# Mutations in a minibinder against a Bacteroidota helicase

The target was a superfamily II DNA or RNA helicase from Bacteroidota, possibly a single domain of it.

Target sequence: MSDFSDWEVIDTYSTRQAVEDGFLVRVDQKISKEAGIKYPVYLTRAVWDKYVELPKDFGGVQDLDGRLWDVLFMFMFAARSCDSSTLMYKLNVVLADKGDWEPNEEVDPDLDHNRTIRLVTLKSVIQAQDFDDPSPAIFIMKPSED

Starting minibinder: SKKYRPKSVRSLYPPEMRALLKEFARLIQGGTPEEVKEVIDKIIKLAAKNIKEYSEEYKKTDDPDEKEYLKQKIVEAAKLLKMFLEERERRQ

The two are predicted to dock like this:
Amino acid sequence: MSDFSDWEVIDTYSTRQAVEDGFLVRVDQKISKEAGIKYPVYLTRAVWDKYVELPKDFGGVQDLDGRLWDVLFMFMFAARSCDSSTLMYKLNVVLADKGDWEPNEEVDPDLDHNRTIRLVTLKSVIQAQDFDDPSPAIFIMKPSED
Amino acid sequence: SKKYRPKSVRSLYPPEMRALLKEFARLIQGGTPEEVKEVIDKIIKLAAKNIKEYSEEYKKTDDPDEKEYLKQKIVEAAKLLKMFLEERERRQ
């Protein structure tokens, strides 16, 4: 008898709410502008947690801003000649060798299989920033995500 | 001892190259066509220089771990070289 109340919530779930709930991470525009991107950028939690956030056991020589910048710069470079609102692009990411490979990750054919570097495919979508804000924003996610 | 190469997750690019890549990103947003062309040429030249220098070191070292590290650096520089040669061609 209450089947329709749940789908009403889904219809109104906003970008702002997704950020508040932690499903999206809004990128600091200072960093995205340094990577050559004029529009607001959001990463899905899945992208942030695996390809940006530093693994706990990697130690203090890590640079989170450098990992984030690499994700953004490679998007910008791939997007310079793309007319589509959806773009697939690739970048190499250093990851712990934990056997947690995902379908969007592969060995770079020019490198040894035993390296910790993975060639990662990401998907970007350009769309309205929110229901009440038609200005464009960029959403970066795994290819399997919506 | 002193031969430690950490598994750093810093940018995959050496500091000089990263500075040029940031300059490219800045110039593409508001630089003149001549300025963009100049930074592209600098990136291409540095990538070629790095490939040459890493290749010479690769031939000289016997350490397998160092050879693998140098191979990684050569591949990274070659990918940048290809990327920016294509970008230069596109802008002719």

All structures and outcomes here came from computed predictions rather than measurements.

## L12A

The binder loop mutation L12A was predicted to be neutral. Leucine had rested against target N92, whereas alanine only grazed target D70, so the leucine contact appeared dispensable. The starting design remained the current lead.

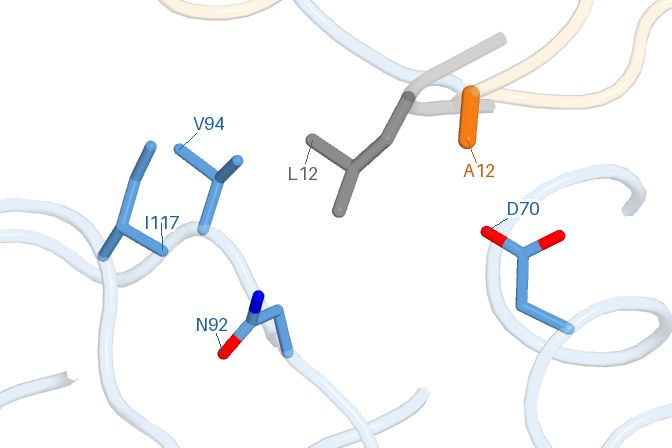
L12A, with the old side chain in gray, the new one in orange and target D70, N92, V94 and I117 in blue. Only one of the repeated predictions is pictured each time, with dashes for its possible hydrogen bonds; some don't hold up in repeat predictions, and the text doesn't count them.

## M83I

M83I, in the binder's third helix, was strongly disfavored by the calculation. Methionine had touched both M74 and F77 of the target, but isoleucine reached only F77. Its shorter, β-branched side chain probably could not span this hydrophobic patch. New contacts from binder Y13 to target D70 and binder I28 to target M76 did not compensate.

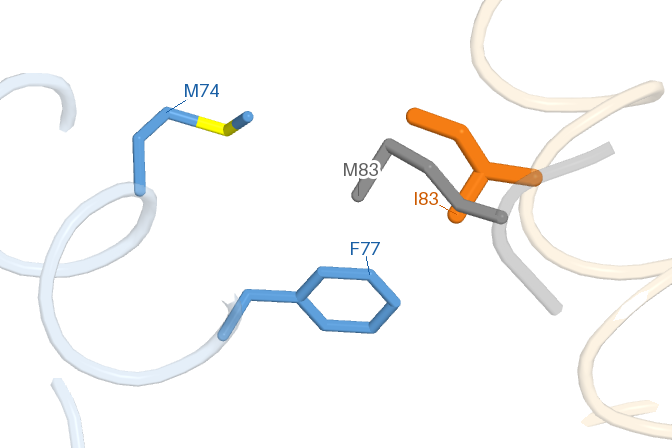
M83I beside target M74 and F77.

## F84W

At the next binder position, F84W made no appreciable difference in the model and was not kept. Tryptophan preserved the contact with target F77 and added target F73, while binder K79 settled against target D110. The site apparently had room for a larger ring without rewarding it.

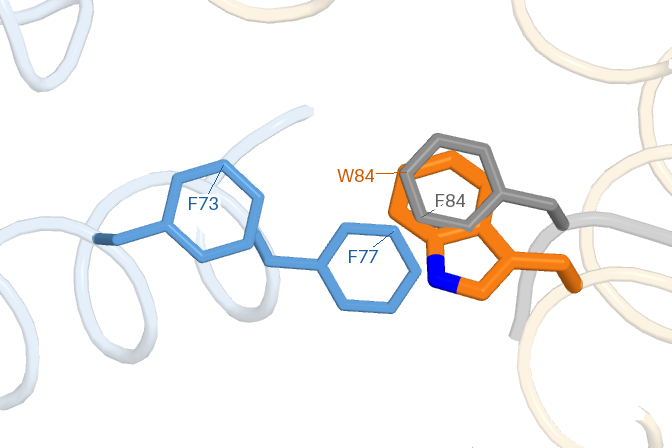
F84W beside target F73 and F77.

## M83L

The M83L candidate was less likely to bind than the current lead, by the model. Like isoleucine, leucine kept target F77 and lost target M74, though at a smaller cost. Both replacements were hydrophobic, which suggested that methionine's reach and flexibility mattered here.

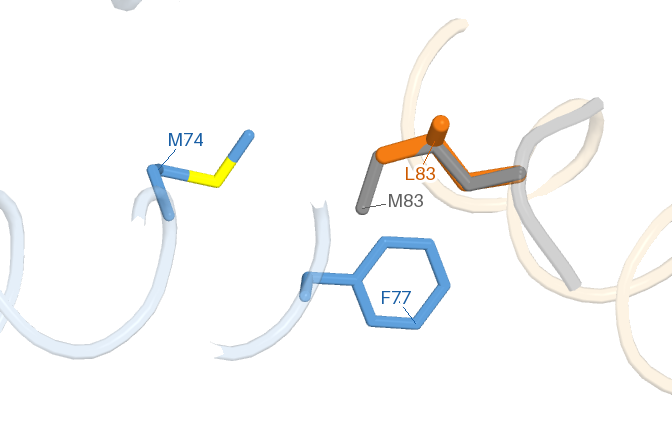
M83L with target M74 and F77.

## F84V

F84V was predicted to be deleterious. Phenylalanine had lain against target F77, but valine made no lasting contact with the target, presumably because it was too short. Binder K79 gained packing against target D110, which did not make up the loss.

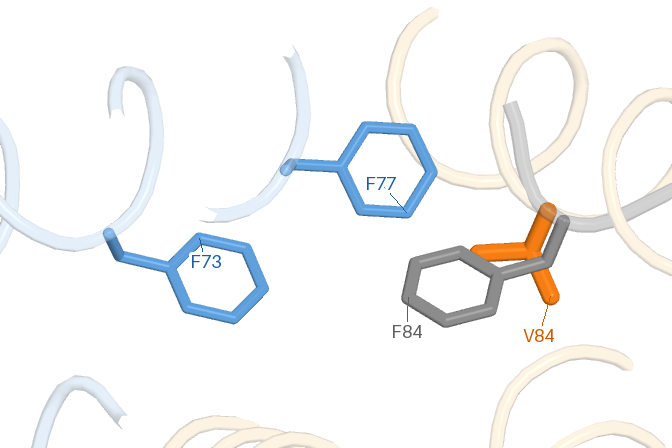
F84V with target F73 and F77.

## E87Q

The calculation heavily disfavored E87Q, further along the third helix. Glutamate had lain against target R80 and formed a salt bridge with it, whereas glutamine touched target F77 instead. Because the two side chains are similar in size, the missing charge was the likely cause.

Binder I28 gained contacts with target M76 and R80, binder E76 hydrogen-bonded to target N92, and binder R90 no longer sat near the like charge of target R80. None of this rescued the candidate.

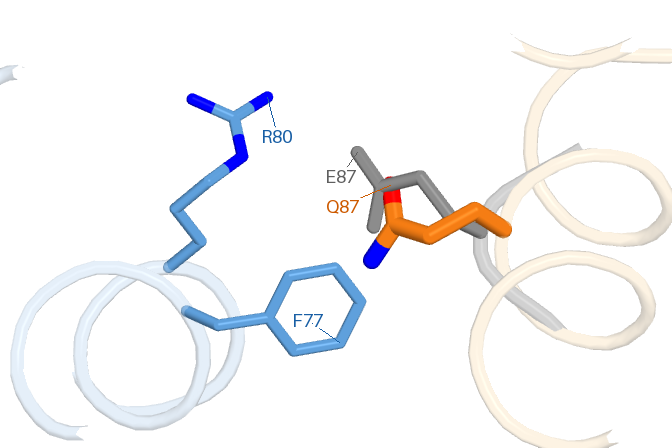
E87Q near target F77 and R80.

## F84D

F84D made the candidate far less likely to bind, by the model. No reliable arrangement of the complex emerged, so its contacts could not be read. Replacing the ring beside target F77 with a small charged group plausibly disrupted the hydrophobic patch or the binder's own packing.

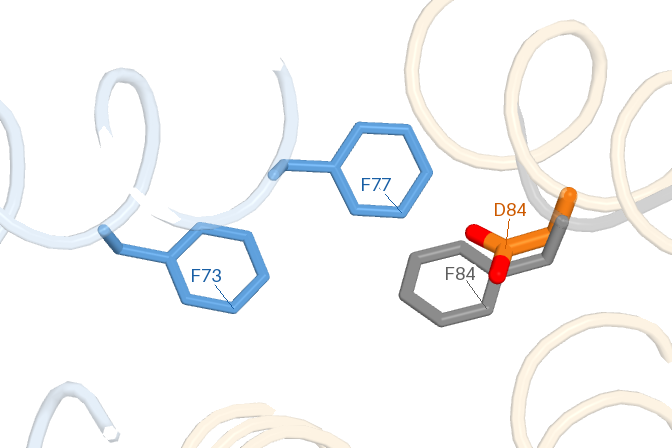
F84D with target F73 and F77.

## A25Q

A25Q, in the binder's first helix, was predicted to be strongly deleterious. Alanine had fitted against target A35 and F73, and glutamine kept only F73. Neighboring binder F24 also lost target F73 and M76, although binder Y13 gained target D70. The larger polar side chain probably held the helix away from a closely fitting surface.

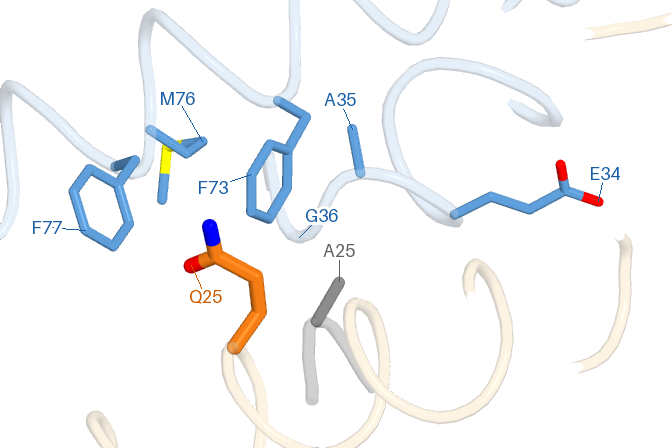
A25Q among target residues including A35, F73 and M76.

## V75K

The third-helix mutation V75K came out neutral in the calculation. Valine had touched target D110 and L111, while lysine lay against target L111 and D112 and formed a salt bridge with the latter. The new ion pair may only have repaid the cost of shedding water. The starting design was still the current lead.

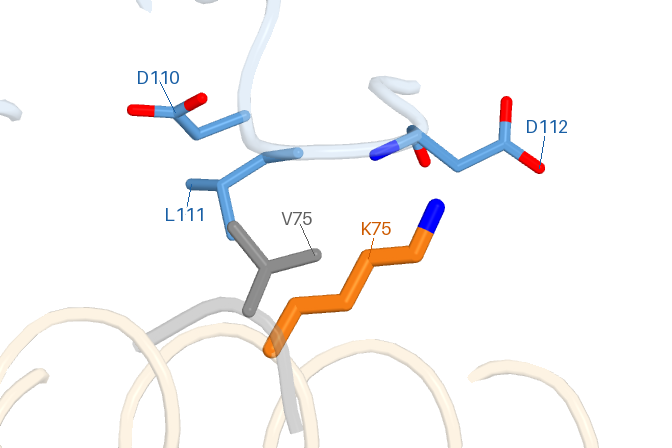
V75K beside target D110, L111 and D112.

## Q72L

One helical turn earlier, Q72L was predicted to be beneficial, and this candidate became the current lead. Both side chains touched target I117, but leucine presumably suited that aliphatic partner better than a polar amide did. Changes elsewhere may have contributed: binder Y13 met target D70, binder K71 formed a salt bridge with target D112, and binder E76 hydrogen-bonded to target N92.

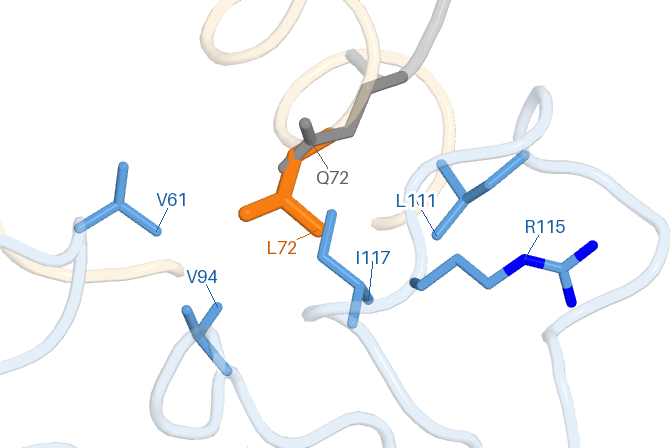
Q72L with target V61, V94, L111, R115 and I117.

## K71F

Added to the Q72L lead, K71F was disfavored by the calculation and was dropped. This third-helix position exchanged its salt bridge to target D112 for nonpolar contact with target L111. Binder E76 also moved clear of the like-charged target D108. A positive side chain seemed the better partner for this part of the acidic target loop.

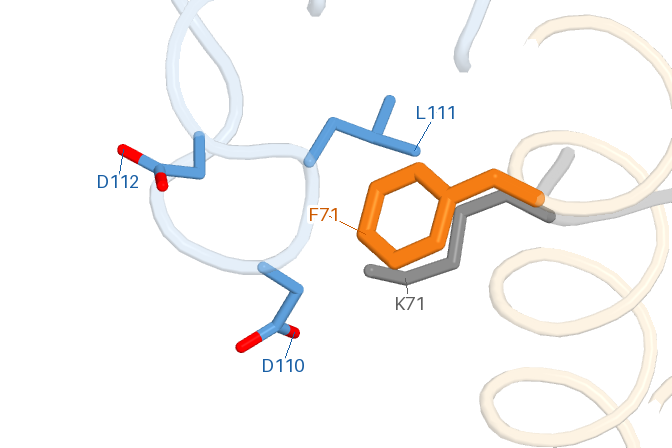
K71F near target D110, L111 and D112.

## E76F

E76F, also in the third helix, made binding more likely, by the model. Glutamate had touched and hydrogen-bonded to target N92, but it sat near the negative charge of target D108. Phenylalanine lay against target N92 and V94, so relief of repulsion and added nonpolar contact may both have helped.

Binder V75 also reached target I117, and binder K82 formed a salt bridge with target D110. Binder Y13, K22 and Q29 lost their packing against target D70, W69 and G36, respectively. Q72L+E76F became the current lead.

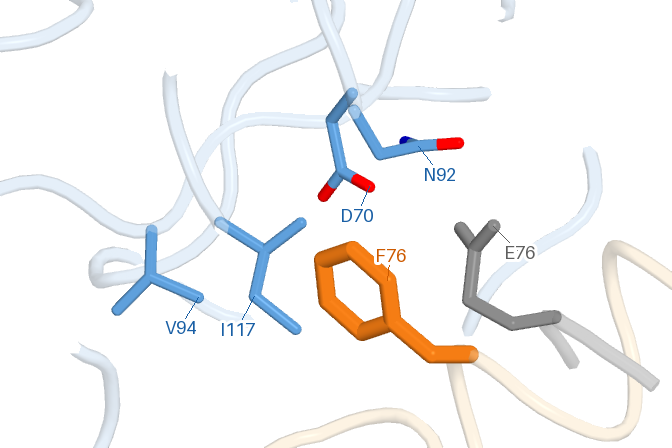
E76F with target D70, N92, V94 and I117.

## K7S

In the binder's N-terminal loop, K7S was predicted to be neutral and was not carried forward. Neither lysine nor serine engaged the target consistently in this pose. A backbone-to-backbone hydrogen bond appeared between binder R10 and target D63 without evident benefit.

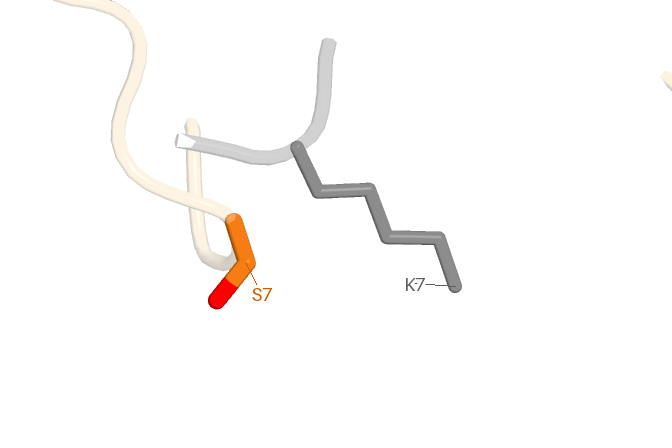
K7S, with no target residue near enough to be drawn.

## R10W

The calculation favored R10W, in the same loop. Arginine had only brushed target D63, D65 and G66. Tryptophan settled against target G66 and W69, and its backbone hydrogen-bonded to target D70.

The binder also shifted on the target. Its R5 gained a salt bridge with target D57, contact with target F58 and a hydrogen bond to the backbone of target L95. Binder Q29 lost a hydrogen bond to the backbone of target G36, and binder Y69 and V75 left target V61 and I117, respectively. The indole may have anchored the loop, though its direct contribution could not be separated from the rearrangement. R10W+Q72L+E76F became the current lead.

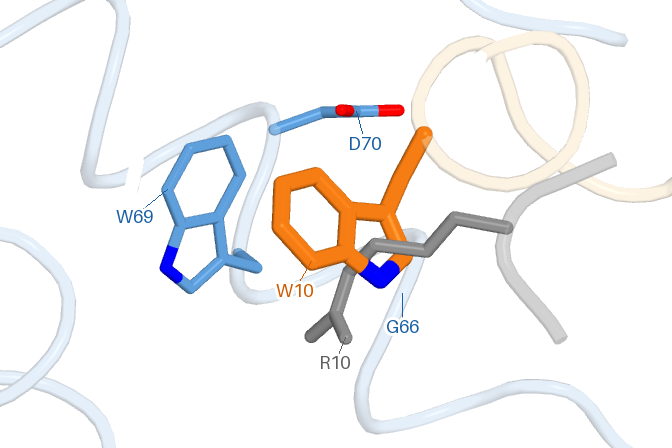
R10W with target G66, W69 and D70, the old binder superimposed on the new pose.

## R5E

The charge reversal R5E was neutral in the model, leaving the current lead unchanged. Glutamate gave up arginine's interactions with target D57, F58 and L95, and binder K7 lost target L54. The contacts did not explain why these losses cost so little.

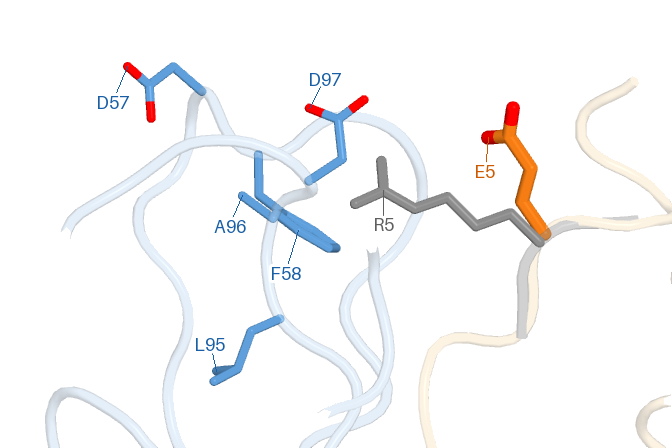
R5E with target residues including D57, F58 and L95.

## K7W

K7W left the binder about as likely to bind, by the model, and was not adopted. In the shifted pose, lysine had touched target L54, F58 and D63 and hydrogen-bonded to the backbone of target V61. Tryptophan lay against target P55, F58, D63 and A96, while its backbone kept a hydrogen bond to target R67 and added one to D63.

Binder E68 gained a hydrogen bond to target N114, but binder R5 lost target D57 and F58. The gains and losses may have canceled.

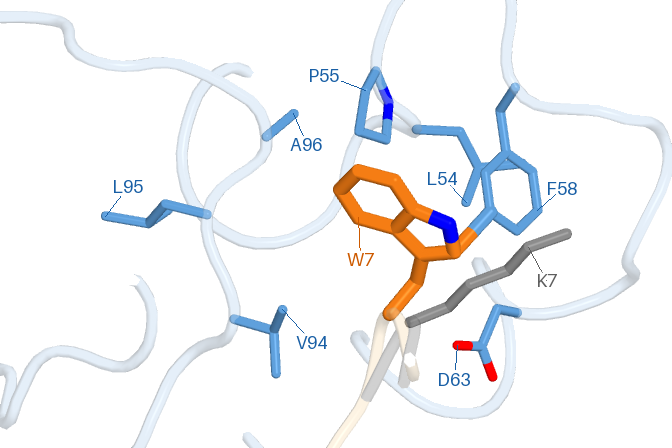
K7W among target residues including L54, P55, F58, D63 and A96.

## R10W+Q72L+E76F

The best design overall carried R10W+Q72L+E76F. The calculation strongly favored it over the starting design and predicted its interface with confidence.

Final minibinder: SKKYRPKSVWSLYPPEMRALLKEFARLIQGGTPEEVKEVIDKIIKLAAKNIKEYSEEYKKTDDPDEKEYLKLKIVFAAKLLKMFLEERERRQ

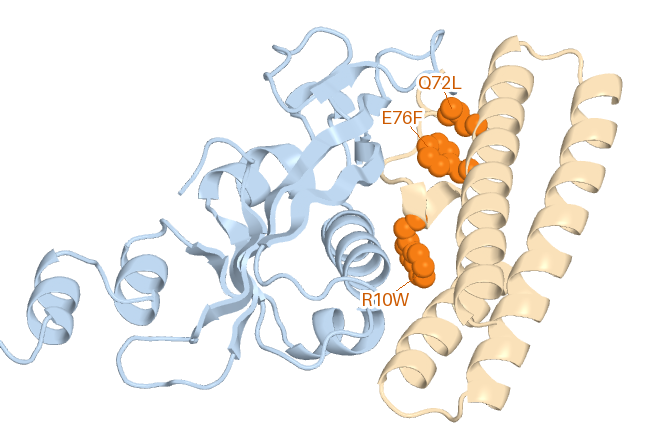
The whole final complex, with the target in pale blue, the binder in pale orange and the side chains of R10W+Q72L+E76F as orange spheres.

Against this target, the predictions favored a close hydrophobic fit over target A35, F73, M74 and F77. On the binder, that meant a small residue at 25, a long, flexible methionine at 83 and an aromatic ring at 84. They also favored binder leucine at 72 against target I117, tryptophan at 10 against target G66 and W69, and phenylalanine at 76, which finally lay against target N92, L111 and I117.

The preferred binder charges were an acid at 87, facing target R80, and a lysine at 71, although its salt bridge was absent from the final pose. Binder positions 5, 7, 12 and 75 tolerated the replacements tried, so a contact gained or lost was not in itself a reliable guide. The predictions argued against polar bulk at 25, branched substitutes at 83, small or acidic residues at 84, and removing the charge at 71 or 87.